# A helical minibinder against the charged sheet of an MliC protein

How does a small helical protein settle onto a surface where nonpolar side chains lie among charges of both signs? That was the problem posed by our target, an MliC family protein from Altererythrobacter, whose strands and loops mixed arginines and acids with valine, leucine and aromatic rings. Every structure and binding effect described here came from a prediction model, and none from the laboratory.

The target sequence: MKIVNLFALGVAASLASGCATTDGPGQVSYYDCGTFVLRVTNTGPETIALRREGRLLAELRQVPAASGARYEGEGYTFHSRGIEATYTGLTREAPHQCRRVDHLR

The starting binder, 76 residues long: GLIRRFKRRGEEIFDEYLRRSGSFDARFQRFRKQFIRLYRRLARAEDEEDEEEIEEIEEELEFLLDFLEYLAREAA

The binder faced the site with helices 2 and 3. A script chose the substitutions, and each variant was compared with the parent sequence, meaning the best design up to that point. Substitutions always refer to the binder.

## Helix 3 and the target's C-terminal loop

Engineered into the starting binder, Tyr70Glu loosened predicted binding. The tyrosine had rested against the target's Leu104, and with glutamate the model could not place the binder reliably. A carboxylate was presumably a poor substitute for a ring beside leucine. Tyr70 stayed.

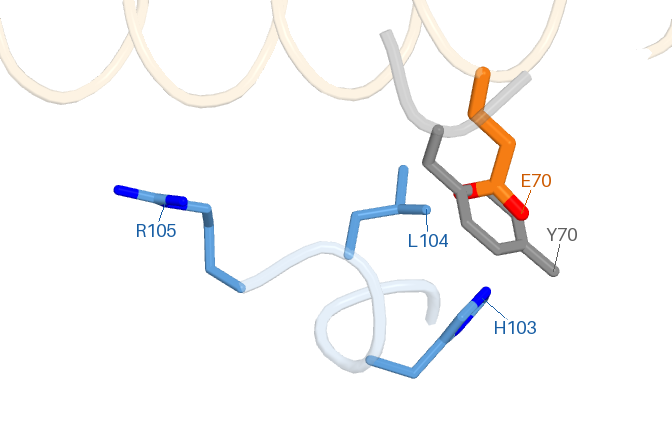
Tyr70Glu near the target's His103, Leu104 and Arg105, with the old side chain gray, the new one orange and target residues blue. Each close-up shows one of several predicted models, with close polar atoms joined by dashes; some don't hold up in repeat predictions, and the text doesn't count them.

The modeled complex suggested that Phe67His weakened binding. Phe67 had leaned on the target's Val101, and histidine left the binding mode uncertain. Its smaller, more polar ring may have made a poorer partner for valine, and the parent sequence stood.

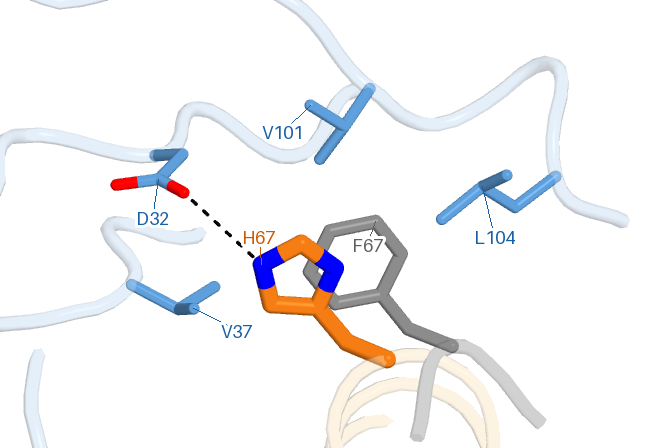
Phe67His beside the target's Asp32, Val37, Val101 and Leu104.

## The helix 2 face

Per the model, Arg8Ala+Arg41Gly probably boosted affinity by a large margin. Position 8, in helix 1, had no lasting target contact with either side chain. Arg41 had hydrogen-bonded to the backbone of the target's Glu53 and touched Gly54, but it also lay against the positive Arg55. Glycine gave up those contacts, while the binder's Glu60 gained a salt bridge to the target's Arg51. Relief of charge repulsion was a plausible cause, although the substitutions were never separated. Both entered the parent sequence.

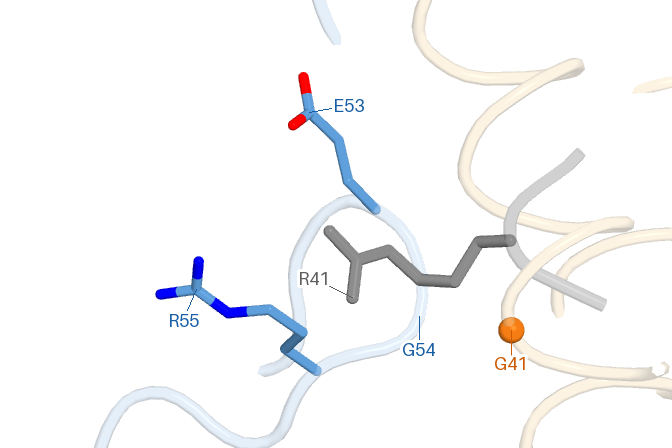
Arg41Gly with the target's Glu53, Gly54 and Arg55.

Introduced into this new parent sequence, Gln34Glu sharply loosened predicted binding and was discarded. Gln34 had touched the target's Phe36, Val37 and Glu53 and hydrogen-bonded to the Val37 backbone. The variant had no dependable placement. Glutamate has nearly the same shape, so the likely trouble was a negative charge beside the target's Glu53.

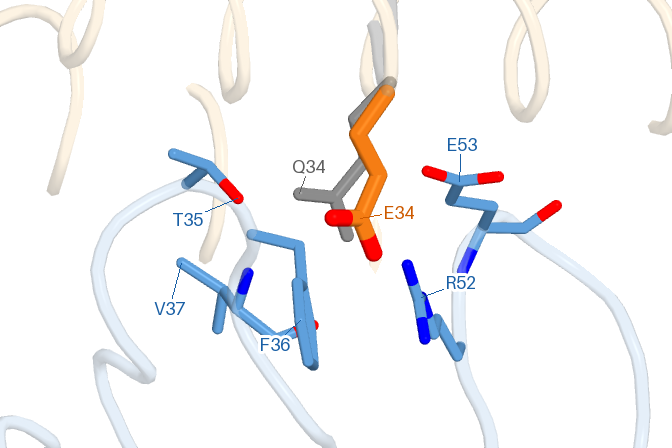
Gln34Glu, laid onto the parent pose, with the target's Phe36, Val37 and Glu53.

The model indicated that Arg30Leu+Leu38Val weakened binding greatly. Arg30 had touched the target's Thr35, and leucine reached Phe36 and Val37 as well, while the shorter Val38 lost hold of the target's Glu53. The binder also adopted a different pose, so the added nonpolar contacts belonged to another arrangement. Neither substitution could be blamed alone, and neither was kept.

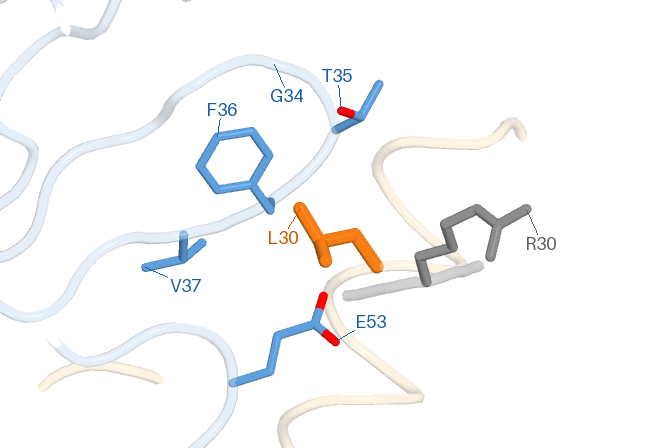
Arg30Leu near the target's Thr35, Phe36 and Val37, with the old binder laid onto the new pose.

Arg27Glu+Leu38Arg probably lowered affinity steeply, according to the model. Arg27 had formed a salt bridge with the target's Asp32 and a hydrogen bond to its Gly34 backbone, while Leu38 had lain against the target's Glu53. No convincing complex emerged. Putting an acid opposite Asp32 was an obvious suspect, but the arginine at 38 could have contributed. Both were dropped.

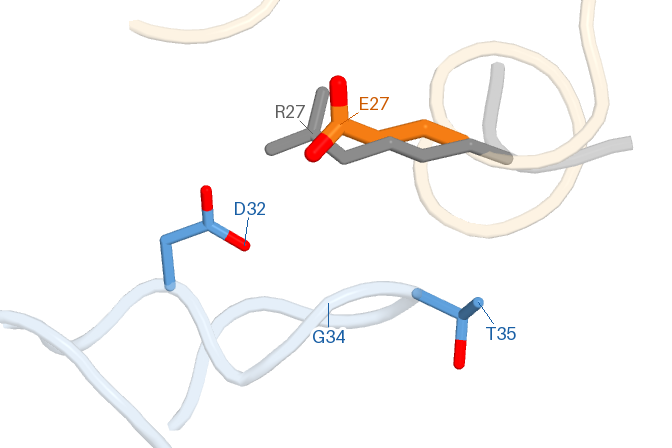
Arg27Glu, laid onto the parent pose, with the target's Asp32, Gly34 and Thr35.

## Nonpolar contacts on both helices

Built into the parent sequence, Phe67Leu greatly loosened predicted binding and was set aside. By now the ring spanned the target's Asp32, Val37, Val101 and Leu104, and with leucine the binder found no trustworthy position. Taken with the histidine result, this suggested that the patch favored a ring both broad and nonpolar.

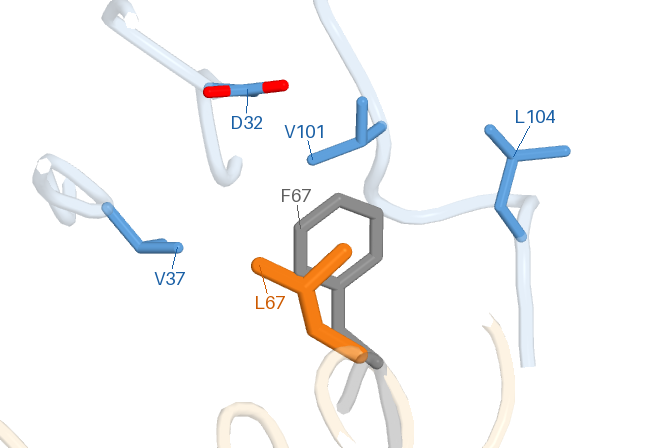
Phe67Leu, laid onto the parent pose, among the target's Asp32, Val37, Val101 and Leu104.

The modeled complex suggested that Phe31Met+Leu38Ala left binding about the same. Methionine covered the target's Thr35, Phe36 and Val37 as phenylalanine had, and alanine still reached its Glu53. A few contacts elsewhere disappeared, including the bridge from the binder's Glu60 to Arg51. These positions seemed to accept other nonpolar side chains, but the parent sequence was retained.

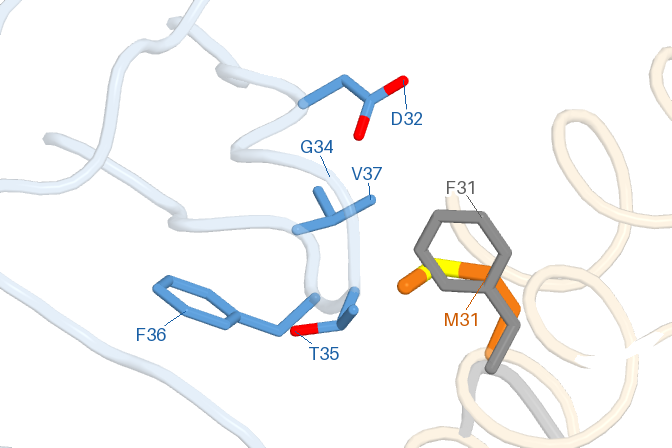
Phe31Met against the target's Thr35, Phe36 and Val37.

Per the model, Ile57Glu probably cut affinity severely. This helix 3 isoleucine had only grazed the target's Arg51 and Gly54, yet glutamate left the placement unresolved, despite the arginine nearby. The target contacts did not explain so large a loss; perhaps isoleucine supported the binder's own fold. Ile57 remained.

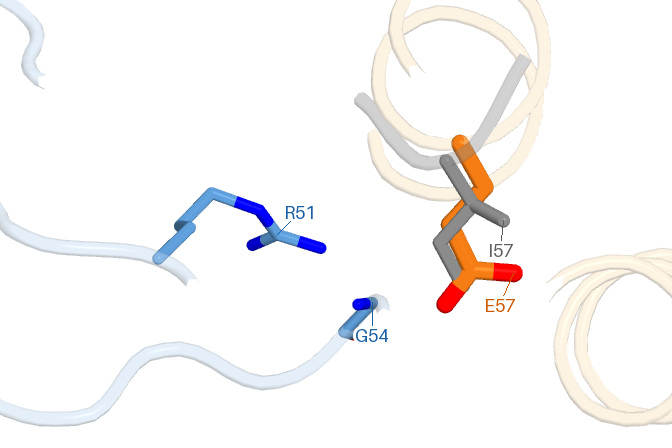
Ile57Glu near the target's Arg51 and Gly54.

Engineered together, Asp66Ser+Phe67Leu loosened predicted binding and were not adopted. Ser66 still touched the target's Arg105 but lost the salt bridge, and Leu67 reached only Leu104. On helix 2, Arg30 took over the links to the target's Asp32 and Gly34 from Arg27. The loss was milder than with Phe67Leu alone, so serine seemed to soften it, for reasons the contacts left unclear.

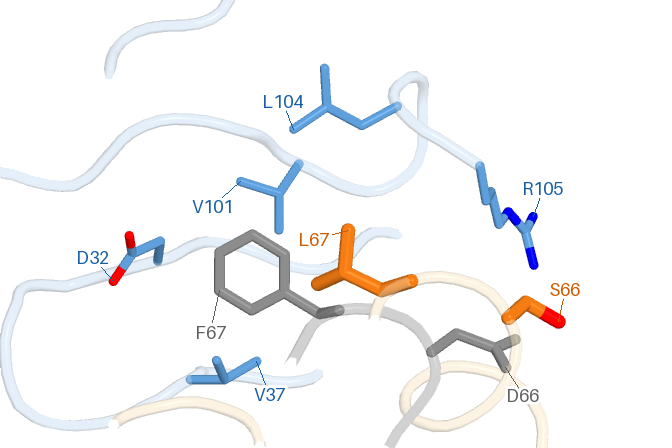
Asp66Ser+Phe67Leu with the target's Val37, Val101, Leu104 and Arg105.

## The polar rim

The modeled complex suggested that Arg30Lys tightened binding. Lysine kept the positive charge and lay against the target's Thr35 just as arginine had, so the contacts offered no clear explanation. This variant became the parent sequence.

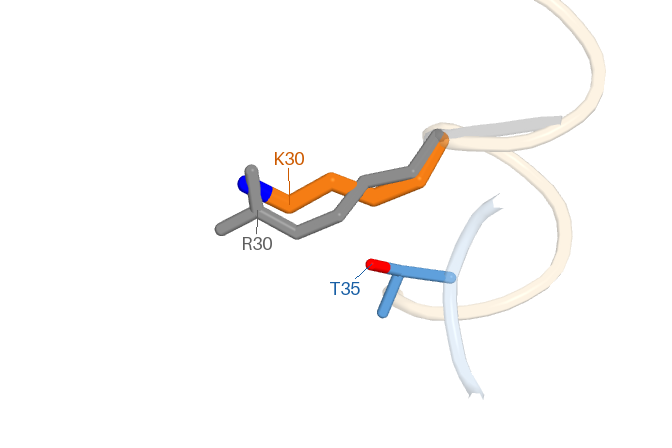
Arg30Lys beside the target's Thr35.

By the model's estimate, Glu53Val probably lowered affinity a great deal. The binder's Glu53, on helix 3, had formed a salt bridge with the target's Arg51, whereas valine made no lasting contact. The binder's Glu56 switched to Arg51 and abandoned the target's Arg39. Apparently one acid could not make up for the other, and the substitution was dropped.

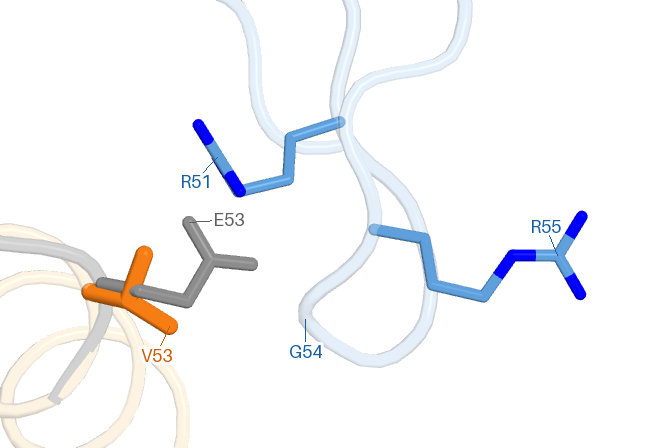
The binder's Glu53Val near the target's Arg51, Gly54 and Arg55.

Placed in the parent sequence, Gln34Ser tightened predicted binding. Serine gave up glutamine's contacts with the target's Phe36 and Val37, including the backbone hydrogen bond, and instead hydrogen-bonded to the target's Glu53. The binder's Phe31 also lost touch with Val37. A small, neutral donor seemed to suit the neighboring acid, consistent with the earlier result for glutamate here. Ser34 was carried forward.

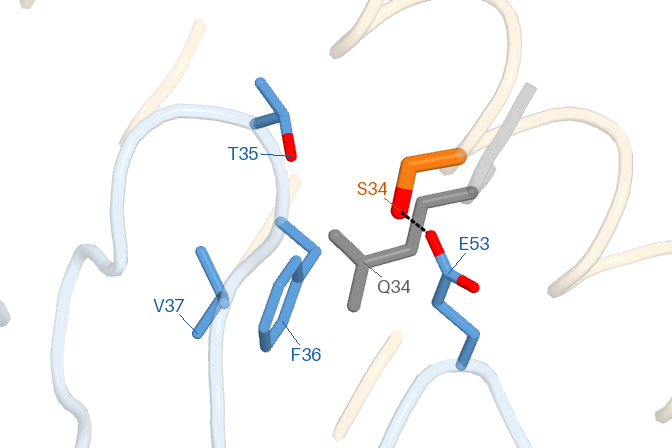
Gln34Ser with the target's Thr35, Phe36, Val37 and Glu53.

The model indicated that Lys30Asp+Glu56Asp made little difference to binding. Asp30 still touched the target's Thr35. Asp56 kept the salt bridge to the target's Arg39 and added a backbone hydrogen bond to it, along with a bridge to Arg51. Either both substitutions were tolerated or their effects canceled, and the parent sequence stayed as it was.

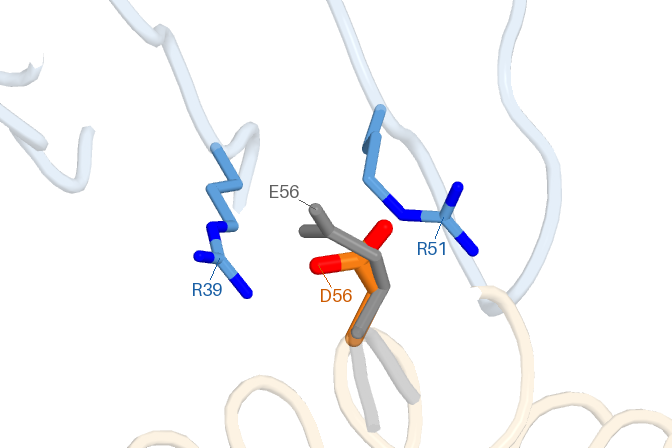
Glu56Asp with the target's Arg39 and Arg51.

Per the model, Asp25Ser probably did not alter affinity. Neither side chain at this binder loop position made steady contact with the target, which fitted the neutral result. Asp25 was retained.

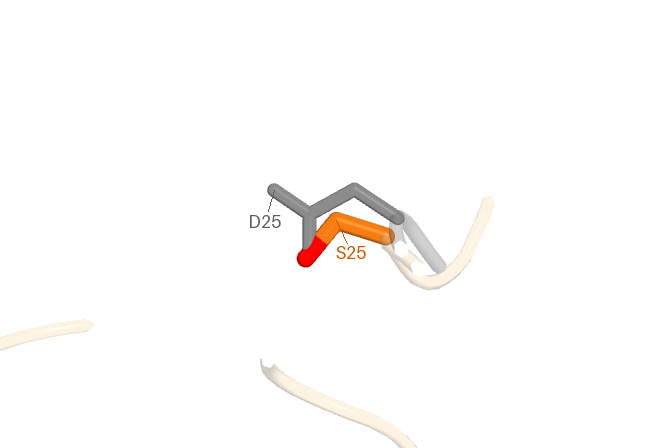
Asp25Ser, with no target residue close enough to be drawn.

## Around the target's Tyr30 and Arg39

Engineered into the parent sequence, Phe63Leu drastically loosened predicted binding. Phe63, on helix 3, had nestled among the target's Tyr30, Val37, Val101, Asp102 and Arg105. With leucine the model could not settle on a complex, perhaps because a smaller, branched side chain could not span that surface. The substitution was discarded.

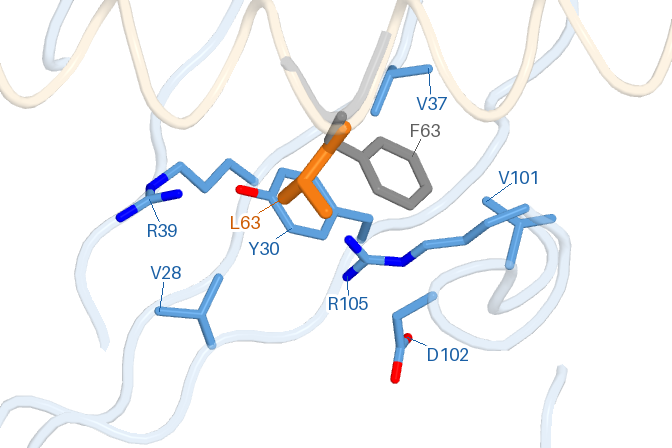
Phe63Leu, laid onto the parent pose, among the target's Tyr30, Val37, Val101, Asp102 and Arg105.

The modeled complex suggested that Glu59Tyr weakened binding considerably. Tyrosine still touched the target's Arg39 but could not replace glutamate's salt bridge. The binder shifted, and its Glu53 and Glu56 both lost their contacts with the target's Arg51. The lost charge, the added bulk or both may have displaced the helix. Glu59 stayed.

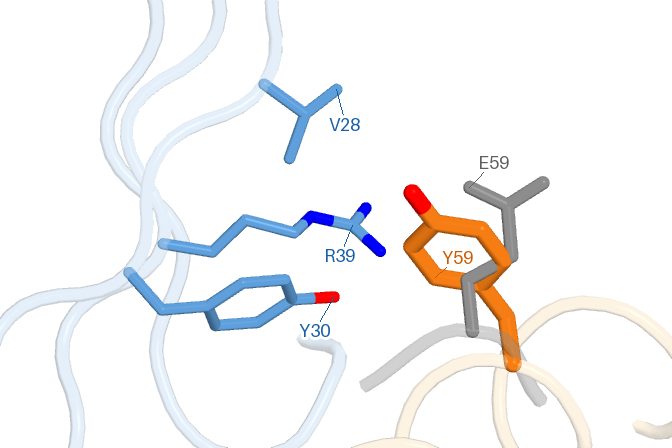
Glu59Tyr near the target's Val28, Tyr30 and Arg39.

According to the model, Phe63His probably lowered affinity sharply, and it was not kept. Histidine offered a ring to the surface around the target's Tyr30, Val37 and Val101, but the binder's position became uncertain. As at 67, the site seemed to need both the size and the nonpolar face of phenylalanine.

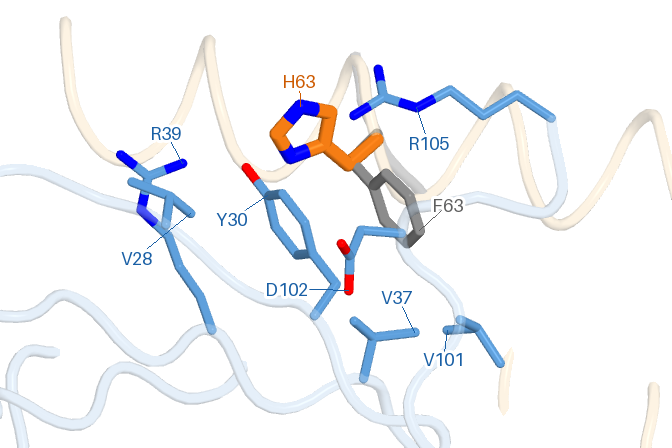
Phe63His, laid onto the parent pose, among the target's Tyr30, Val37, Val101, Asp102 and Arg105.

## What this surface asked of a binder

The best design overall carried Arg8Ala+Arg30Lys+Gln34Ser+Arg41Gly. It was predicted to bind far better than the starting binder, with a confidently modeled interface.

Its sequence: GLIRRFKARGEEIFDEYLRRSGSFDARFQKFRKSFIRLYRGLARAEDEEDEEEIEEIEEELEFLLDFLEYLAREAA

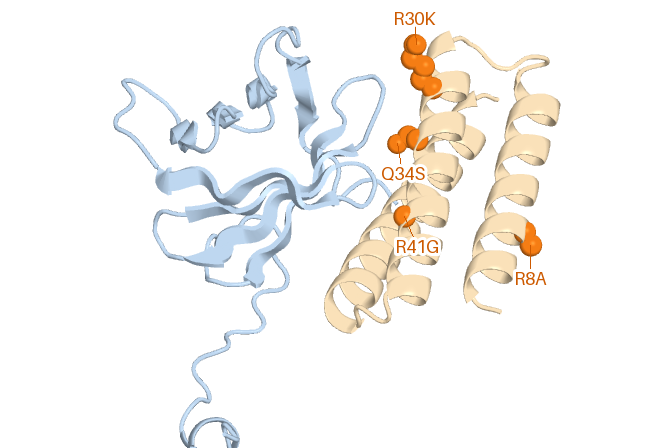
The whole final complex, with the target pale blue, the binder pale orange and side chains that differ from the start as orange spheres.

The predictions favored an aromatic ridge on helix 3, with Phe63 and Phe67 over the target's Val37 and Val101, and Tyr70 against its Leu104. Beside that ridge they favored acids facing the target's Arg39 and Arg51, supplied by the binder's Glu53, Glu59, Glu60 and either acid at 56, with isoleucine retained at 57.

On helix 2, the favored design set Arg27 against the target's Asp32, lysine at 30 against Thr35, and a small, neutral hydrogen-bond donor at 34 against the target's Glu53. Positions 31 and 38 accepted some other nonpolar side chains, and loop position 25 appeared indifferent.

The predictions argued against leucine or histidine at 63 and 67, glutamate at 34, 57 or 70, and removing the acid at 53 or 59. More tentatively, since it rested on a paired substitution, they argued against a positive side chain at 41, next to the target's Arg55.